Side-chain changes in a minibinder against a GatB YqeY domain protein

The target was a GatB YqeY domain-containing protein from Lactobacillaceae, possibly one domain of a longer chain. Its site was almost entirely helical, with many charged and polar side chains and a few hydrophobic ones. All structures and binding outcomes here were predicted by computer, and none was measured.

Target sequence: MSLLDNLNQDMKTAMKAKDKPTLSVVRMLKSAVMNEQINLGHDLTEDEEIAVLSRELKQRKDSVAEFEKGDRDDLATQTKAEIKVVEKYMPAQLSDDDVKQIVTDTVKDLGAESMADFGKVMGAVMPKLKGQADGKLVNQTVKDLLK

The starting binder had 69 residues: EREELREVIRELRRFVRDIRIYRNEDGLIVARFERREGGRRVERVLEFDDLEDLIRYLFRLLIRLRRRQ

Co-folded model of the target and the binder:
Amino acid sequence: MSLLDNLNQDMKTAMKAKDKPTLSVVRMLKSAVMNEQINLGHDLTEDEEIAVLSRELKQRKDSVAEFEKGDRDDLATQTKAEIKVVEKYMPAQLSDDDVKQIVTDTVKDLGAESMADFGKVMGAVMPKLKGQADGKLVNQTVKDLLK
Amino acid sequence: EREELREVIRELRRFVRDIRIYRNEDGLIVARFERREGGRRVERVLEFDDLEDLIRYLFRLLIRLRRRQ
Repeated sequence: MSLLDNLNQDMKTAMKAKDKPTLSVVRMLKSAVMNEQINLGHDLTEDEEIAVLSRELKQRKDSVAEFEKGDRDDLATQTKAEIKVVEKYMPAQLSDDDVKQIVTDTVKDLGAESMADFGKVMGAVMPKLKGQADGKLVNQTVKDLLK
Repeated sequence: EREELREVIRELRRFVRDIRIYRNEDGLIVARFERREGGRRVERVLEFDDLEDLIRYLFRLLIRLRRRQ
């Protein structure tokens, strides 16, 4: 069942329940999926669905920090509520230890020894994680192992 | 016709072209604009249930665009 199918169902459920905060977020996510499909010229693969969700989540988390700095706690509070809804669609997250183990194993398998291998390691690691890990953690973990 | 909407649109025009906001046949508020992504022009079409949702999205967009310089 595609992300778009799930969003359409949840939109109907939220309408029946008169759950306006959920409906608003689901409608925004549906728009993001449809925009990406138009841009790419095809229906999203599972990996592309995860990429859209990760982008929507990151944009909202970044905005919360800026709204709080800008004395817009009203917008920050509403955005935090949106984050909770978006997180329901994200795949299960790996622990920091799981991420470190996957990166370590990948470095060993590739025989990577230095920062010259950074791109090769990232290219091999990212498909294994499939949106289940924070990109900043992965990046830092690879750098720590190769330096 | 909110004062915040005019303000955020004015700021956004420094970064995006052809921003248009209107209501569609279902009564939803539509925002349509173009921006460059990876050297290509990409059209974004988004639908909102009300004006407050639109304004919140536009502020988020403005924050993101300002951070890119």

The binder met the target mainly through its third strand, the following loop and its second helix. Each mutant was compared with the parent sequence, meaning the best design up to that point.

The first change was F59Y, in the binder's second helix, where phenylalanine packed against target F67 and L75. It was predicted to strengthen binding and became part of the parent sequence. Tyrosine kept both partners and adds only a hydroxyl, so the contacts did not explain the gain.

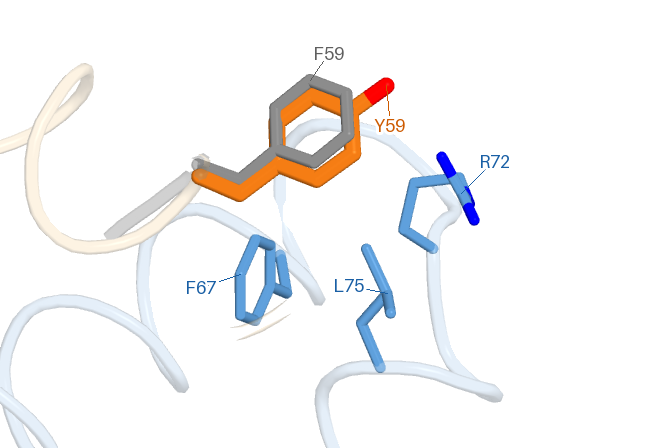
F59Y with target F67, R72 and L75; in the close-ups the old side chain is gray, the new one orange and the target blue. Each close-up shows one of several predicted models, with close polar atoms joined by dashes; only those that persist from model to model count as bonds in the text.

V42N altered a third-strand valine that only grazed target N39. The modelled interaction stayed about the same, and valine was retained. Asparagine made equally little contact, suggesting that polarity mattered little at this edge.

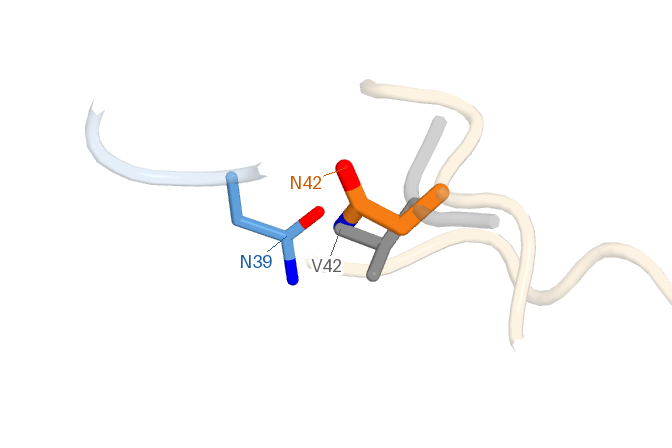
V42N beside target N39.

In the second helix, R67S replaced an arginine that formed a salt bridge with target D62 while lying near the like-charged target K58. This mutant was a poorer predicted binder. Serine was too short to keep any steady contact, and the lost bridge probably outweighed any relief from repulsion.

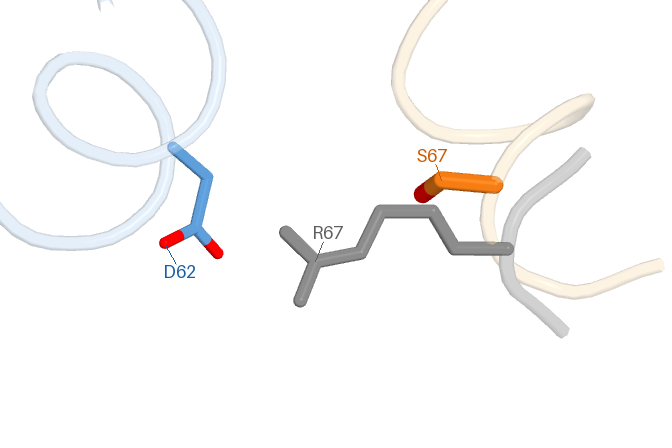
R67S beside target D62.

E47D shortened a third-strand acid that lightly brushed target R27, M28 and S31. Predicted binding was essentially unchanged, so glutamate stayed. Aspartate packed against target R27 with the same negative charge, apparently an even exchange.

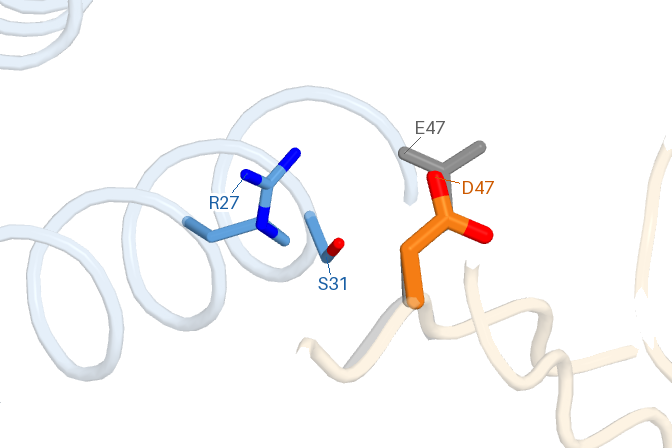
E47D with target R27 and S31.

D49V removed a loop aspartate that lay against target L23 and R27 and formed a salt bridge with the latter. The mutant was neither a better nor a poorer predicted binder and was set aside. Valine lost the bridge but packed against target K20, L23 and S24, which may have compensated.

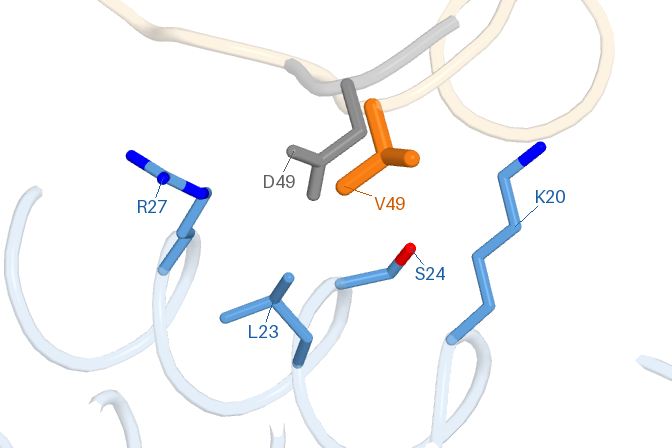
D49V with target K20, L23, S24 and R27.

Y59A took away the binder ring resting on target F67 and L75. The modelled interaction got weaker, and the binder could not be placed with confidence. A methyl group presumably covered too little of that hydrophobic patch.

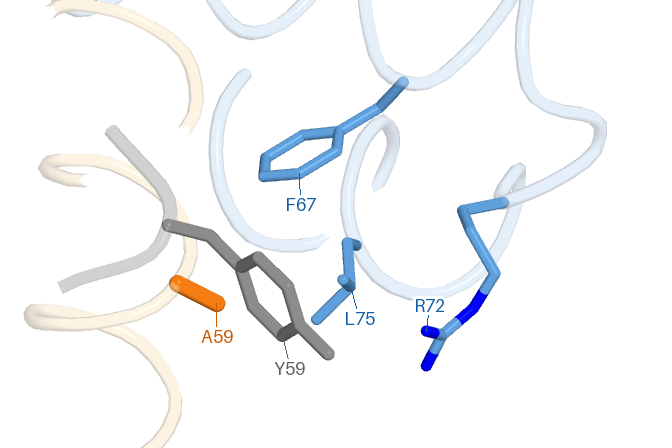
Y59A with target F67, R72 and L75.

On the binder's second strand, L28F changed a leucine that packed against target R27. It was predicted to weaken binding. No reliable arrangement emerged, so crowding by the larger, stiffer ring was only a possible explanation.

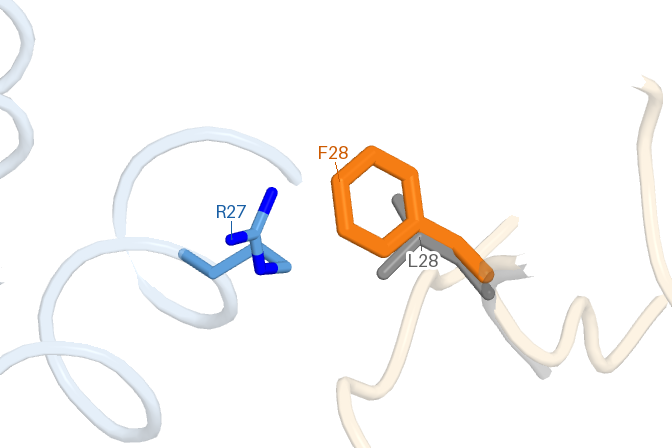
L28F beside target R27.

D49E lengthened the loop acid that contacted target L23 and paired with target R27. This was a better predicted binder, and E49 joined Y59 in the parent sequence. Glutamate kept the salt bridge and packed against target L23 and S24, while binder R60 gained contact with target Q59. The extra methylene may have allowed some of valine's packing without giving up the charge pair.

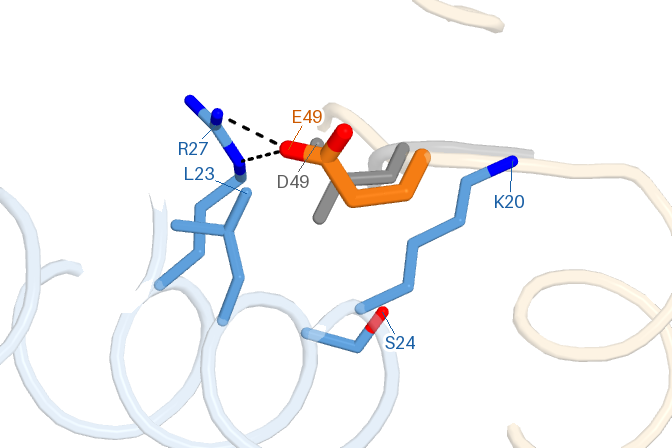
D49E with target K20, L23, S24 and R27.

Y59Q put a flexible amide in place of the binder ring on target F67 and L75. The modelled interaction became much weaker, with no dependable binding geometry. A polar side chain was probably a poor substitute for a broad aromatic face.

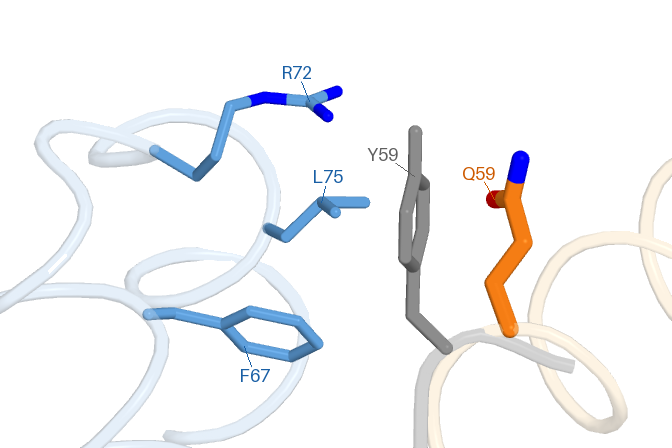
Y59Q with target F67, R72 and L75.

R60W changed a second-helix arginine that packed against target Q59 and target R60 and, despite the latter's positive charge, formed a salt bridge with target E82. The mutant was a far poorer predicted binder, and its placement was uncertain. Tryptophan cannot supply that bridge, and its bulk may also have fitted badly.

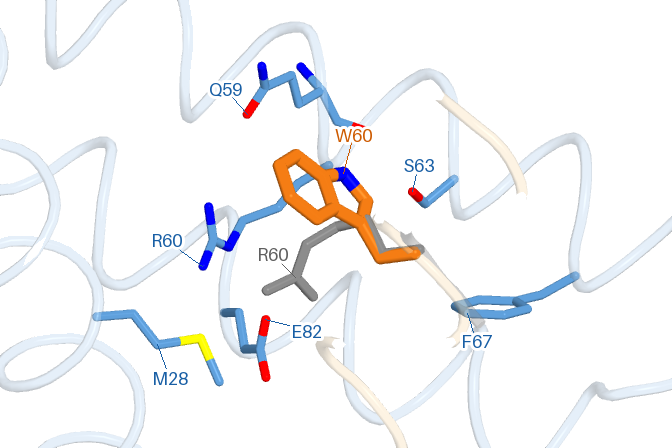
Binder R60W with target M28, Q59, R60, S63, F67 and E82.

Y59I offered target F67 and L75 an aliphatic side chain instead of the binder's tyrosine. It was predicted to weaken binding greatly. Isoleucine reached target F67 but lost L75, and neighbouring contacts shifted. Hydrophobicity alone seemed insufficient without the ring's reach and shape.

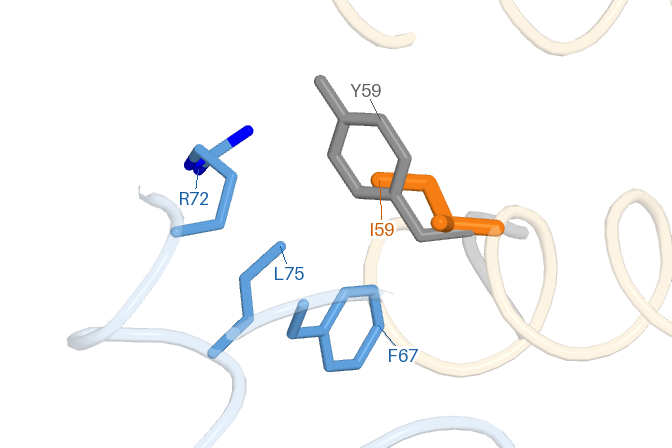
Y59I with target F67, R72 and L75.

R60N substituted a small amide for the binder arginine that touched target Q59 and R60 and paired with target E82. The modelled interaction got far weaker, and the complex was poorly defined. Since both a large and a small neutral residue fared badly, the long, positively charged side chain was probably what mattered.

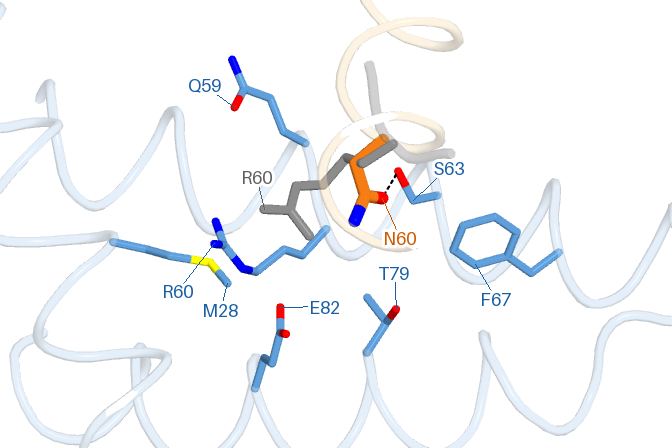
Binder R60N with target M28, Q59, R60, S63, F67, T79 and E82.

E49P replaced the loop glutamate that lay on target L23 and S24 and bridged to target R27. A much poorer predicted binder resulted, without a trustworthy position on the target. Valine had been tolerated without a charge, so proline's constraint on the loop backbone was the likelier cause.

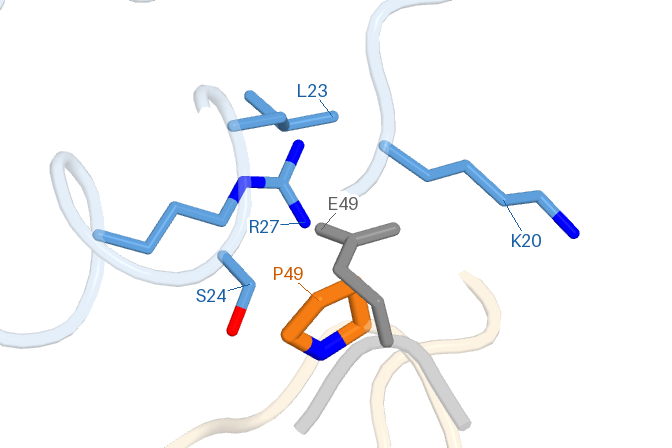
E49P with target K20, L23, S24 and R27.

E4R reversed the charge of a first-helix residue that formed a salt bridge with R72, in a target loop. The change was predicted to weaken binding sharply, and no convincing complex was obtained. It probably turned an attraction into repulsion between arginines.

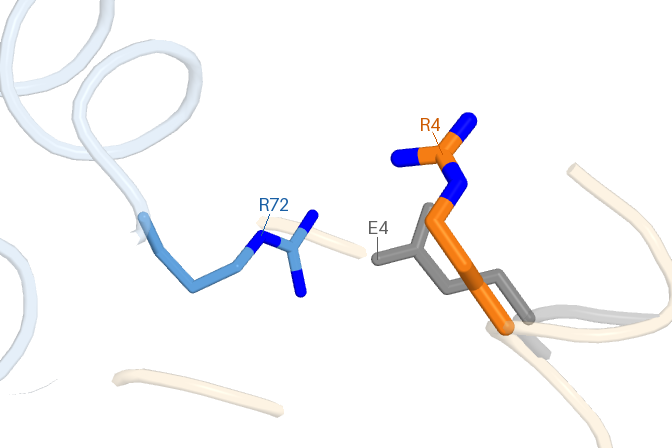
E4R beside target R72, with the mutant laid onto the earlier design's pose.

Y59V placed a small branched residue where the binder's tyrosine met target F67 and L75. The modelled interaction was much weaker and its geometry unresolved. Like isoleucine, valine lacks a flat ring and branches close to the backbone, which may also have disfavoured the helix.

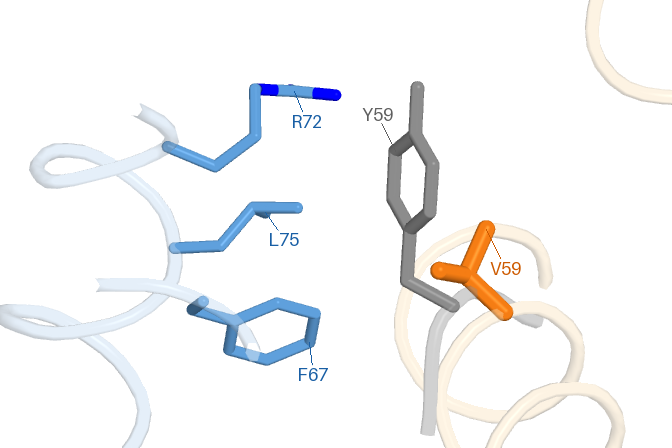
Y59V with target F67, R72 and L75.

R56Q neutralised a second-helix arginine that hydrogen-bonded to target Q78 and formed a salt bridge with target E82. This was a far poorer predicted binder, with no clear docking position. Glutamine can make hydrogen bonds, but presumably lacked the reach and charge to serve both partners.

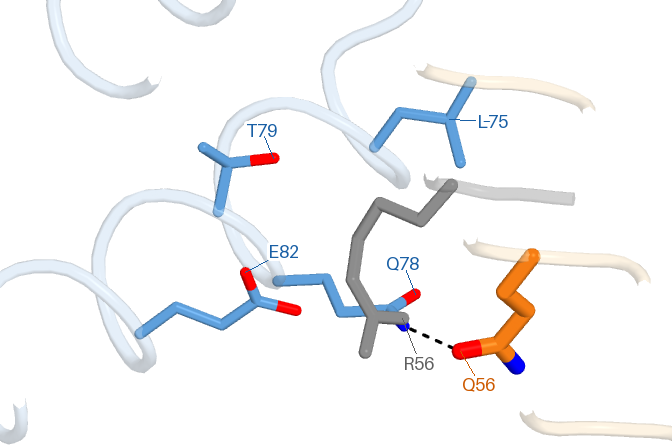
R56Q with target L75, Q78, T79 and E82.

Further along that helix, I63M changed an isoleucine packed against target S63 and E66. Predicted binding weakened greatly, and the model did not settle on a reliable complex. Both residues are hydrophobic, so isoleucine's compact shape may have mattered, though no contacts could confirm this.

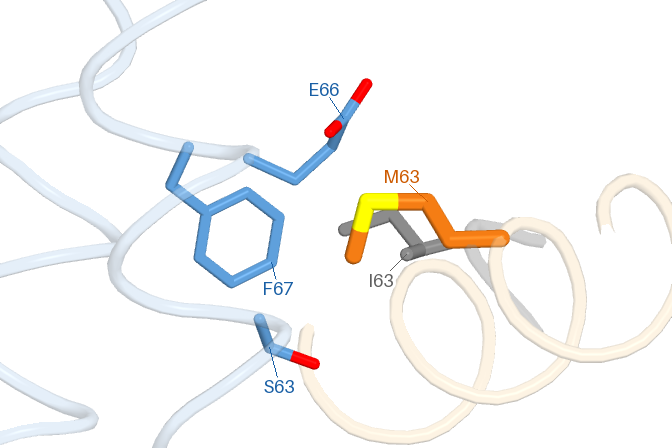
I63M with target S63, E66 and F67.

L46Y enlarged a third-strand leucine that made only glancing contact with target S31. The modelled interaction got much stronger, and Y46 entered the parent sequence. Tyrosine packed against target S31 and A32, whose small side chains probably left room for a ring. Binder V45 and E47 gained backbone hydrogen bonds to target N35 and S31, respectively, and E47 packed against target R27, suggesting that the whole strand was better seated.

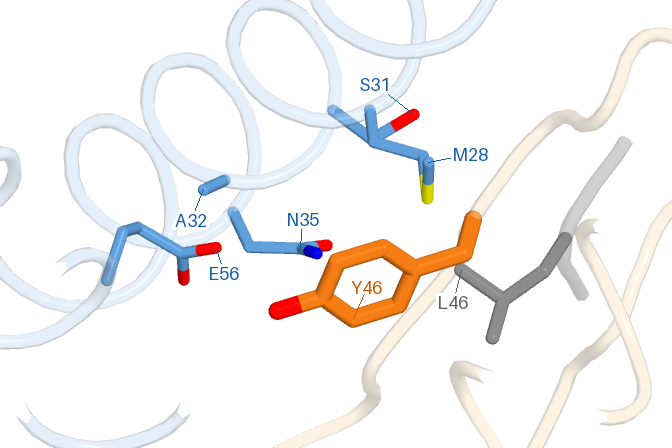
L46Y with target M28, S31, A32, N35 and E56.

Y59F removed the hydroxyl from the binder ring on target F67 and L75. Predicted binding hardly moved, and tyrosine was kept. Phenylalanine held both contacts, so the ring appeared to be the main requirement, and tyrosine's earlier advantage did not show in this background.

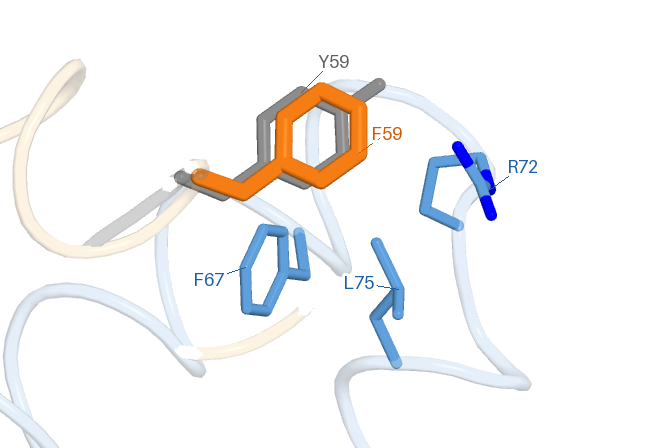
Y59F with target F67, R72 and L75.

The best design combined L46Y/D49E/F59Y. It was a far better predicted binder than the start, with a confidently modelled interface.

Its sequence was: EREELREVIRELRRFVRDIRIYRNEDGLIVARFERREGGRRVERVYEFEDLEDLIRYLYRLLIRLRRRQ

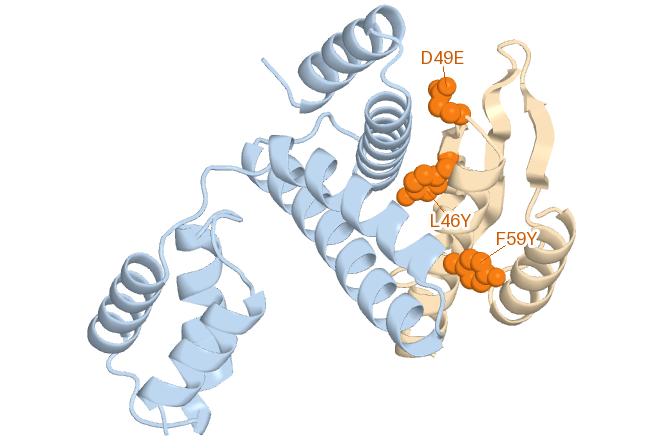
The whole final complex, with the target pale blue, the binder pale orange and side chains differing from the start as orange spheres.

Taken together, the predictions favoured aromatic rings at two binder positions: tyrosine at 46, against target S31 and A32, and tyrosine or phenylalanine at 59, across target F67 and L75. They also favoured complementary charges, with binder R56 and R60 facing target E82, binder R67 facing target D62, and binder E4 facing target R72. Glutamate did best at binder position 49, near target R27, while binder 42 and 47 tolerated the substitutions tried.

The predictions argued against non-aromatic residues at binder 59, neutral replacements for those three arginines, a positive charge at 4 and proline at 49. They also favoured keeping binder L28 and I63 over phenylalanine and methionine, so one hydrophobic side chain could not be assumed to stand in for another.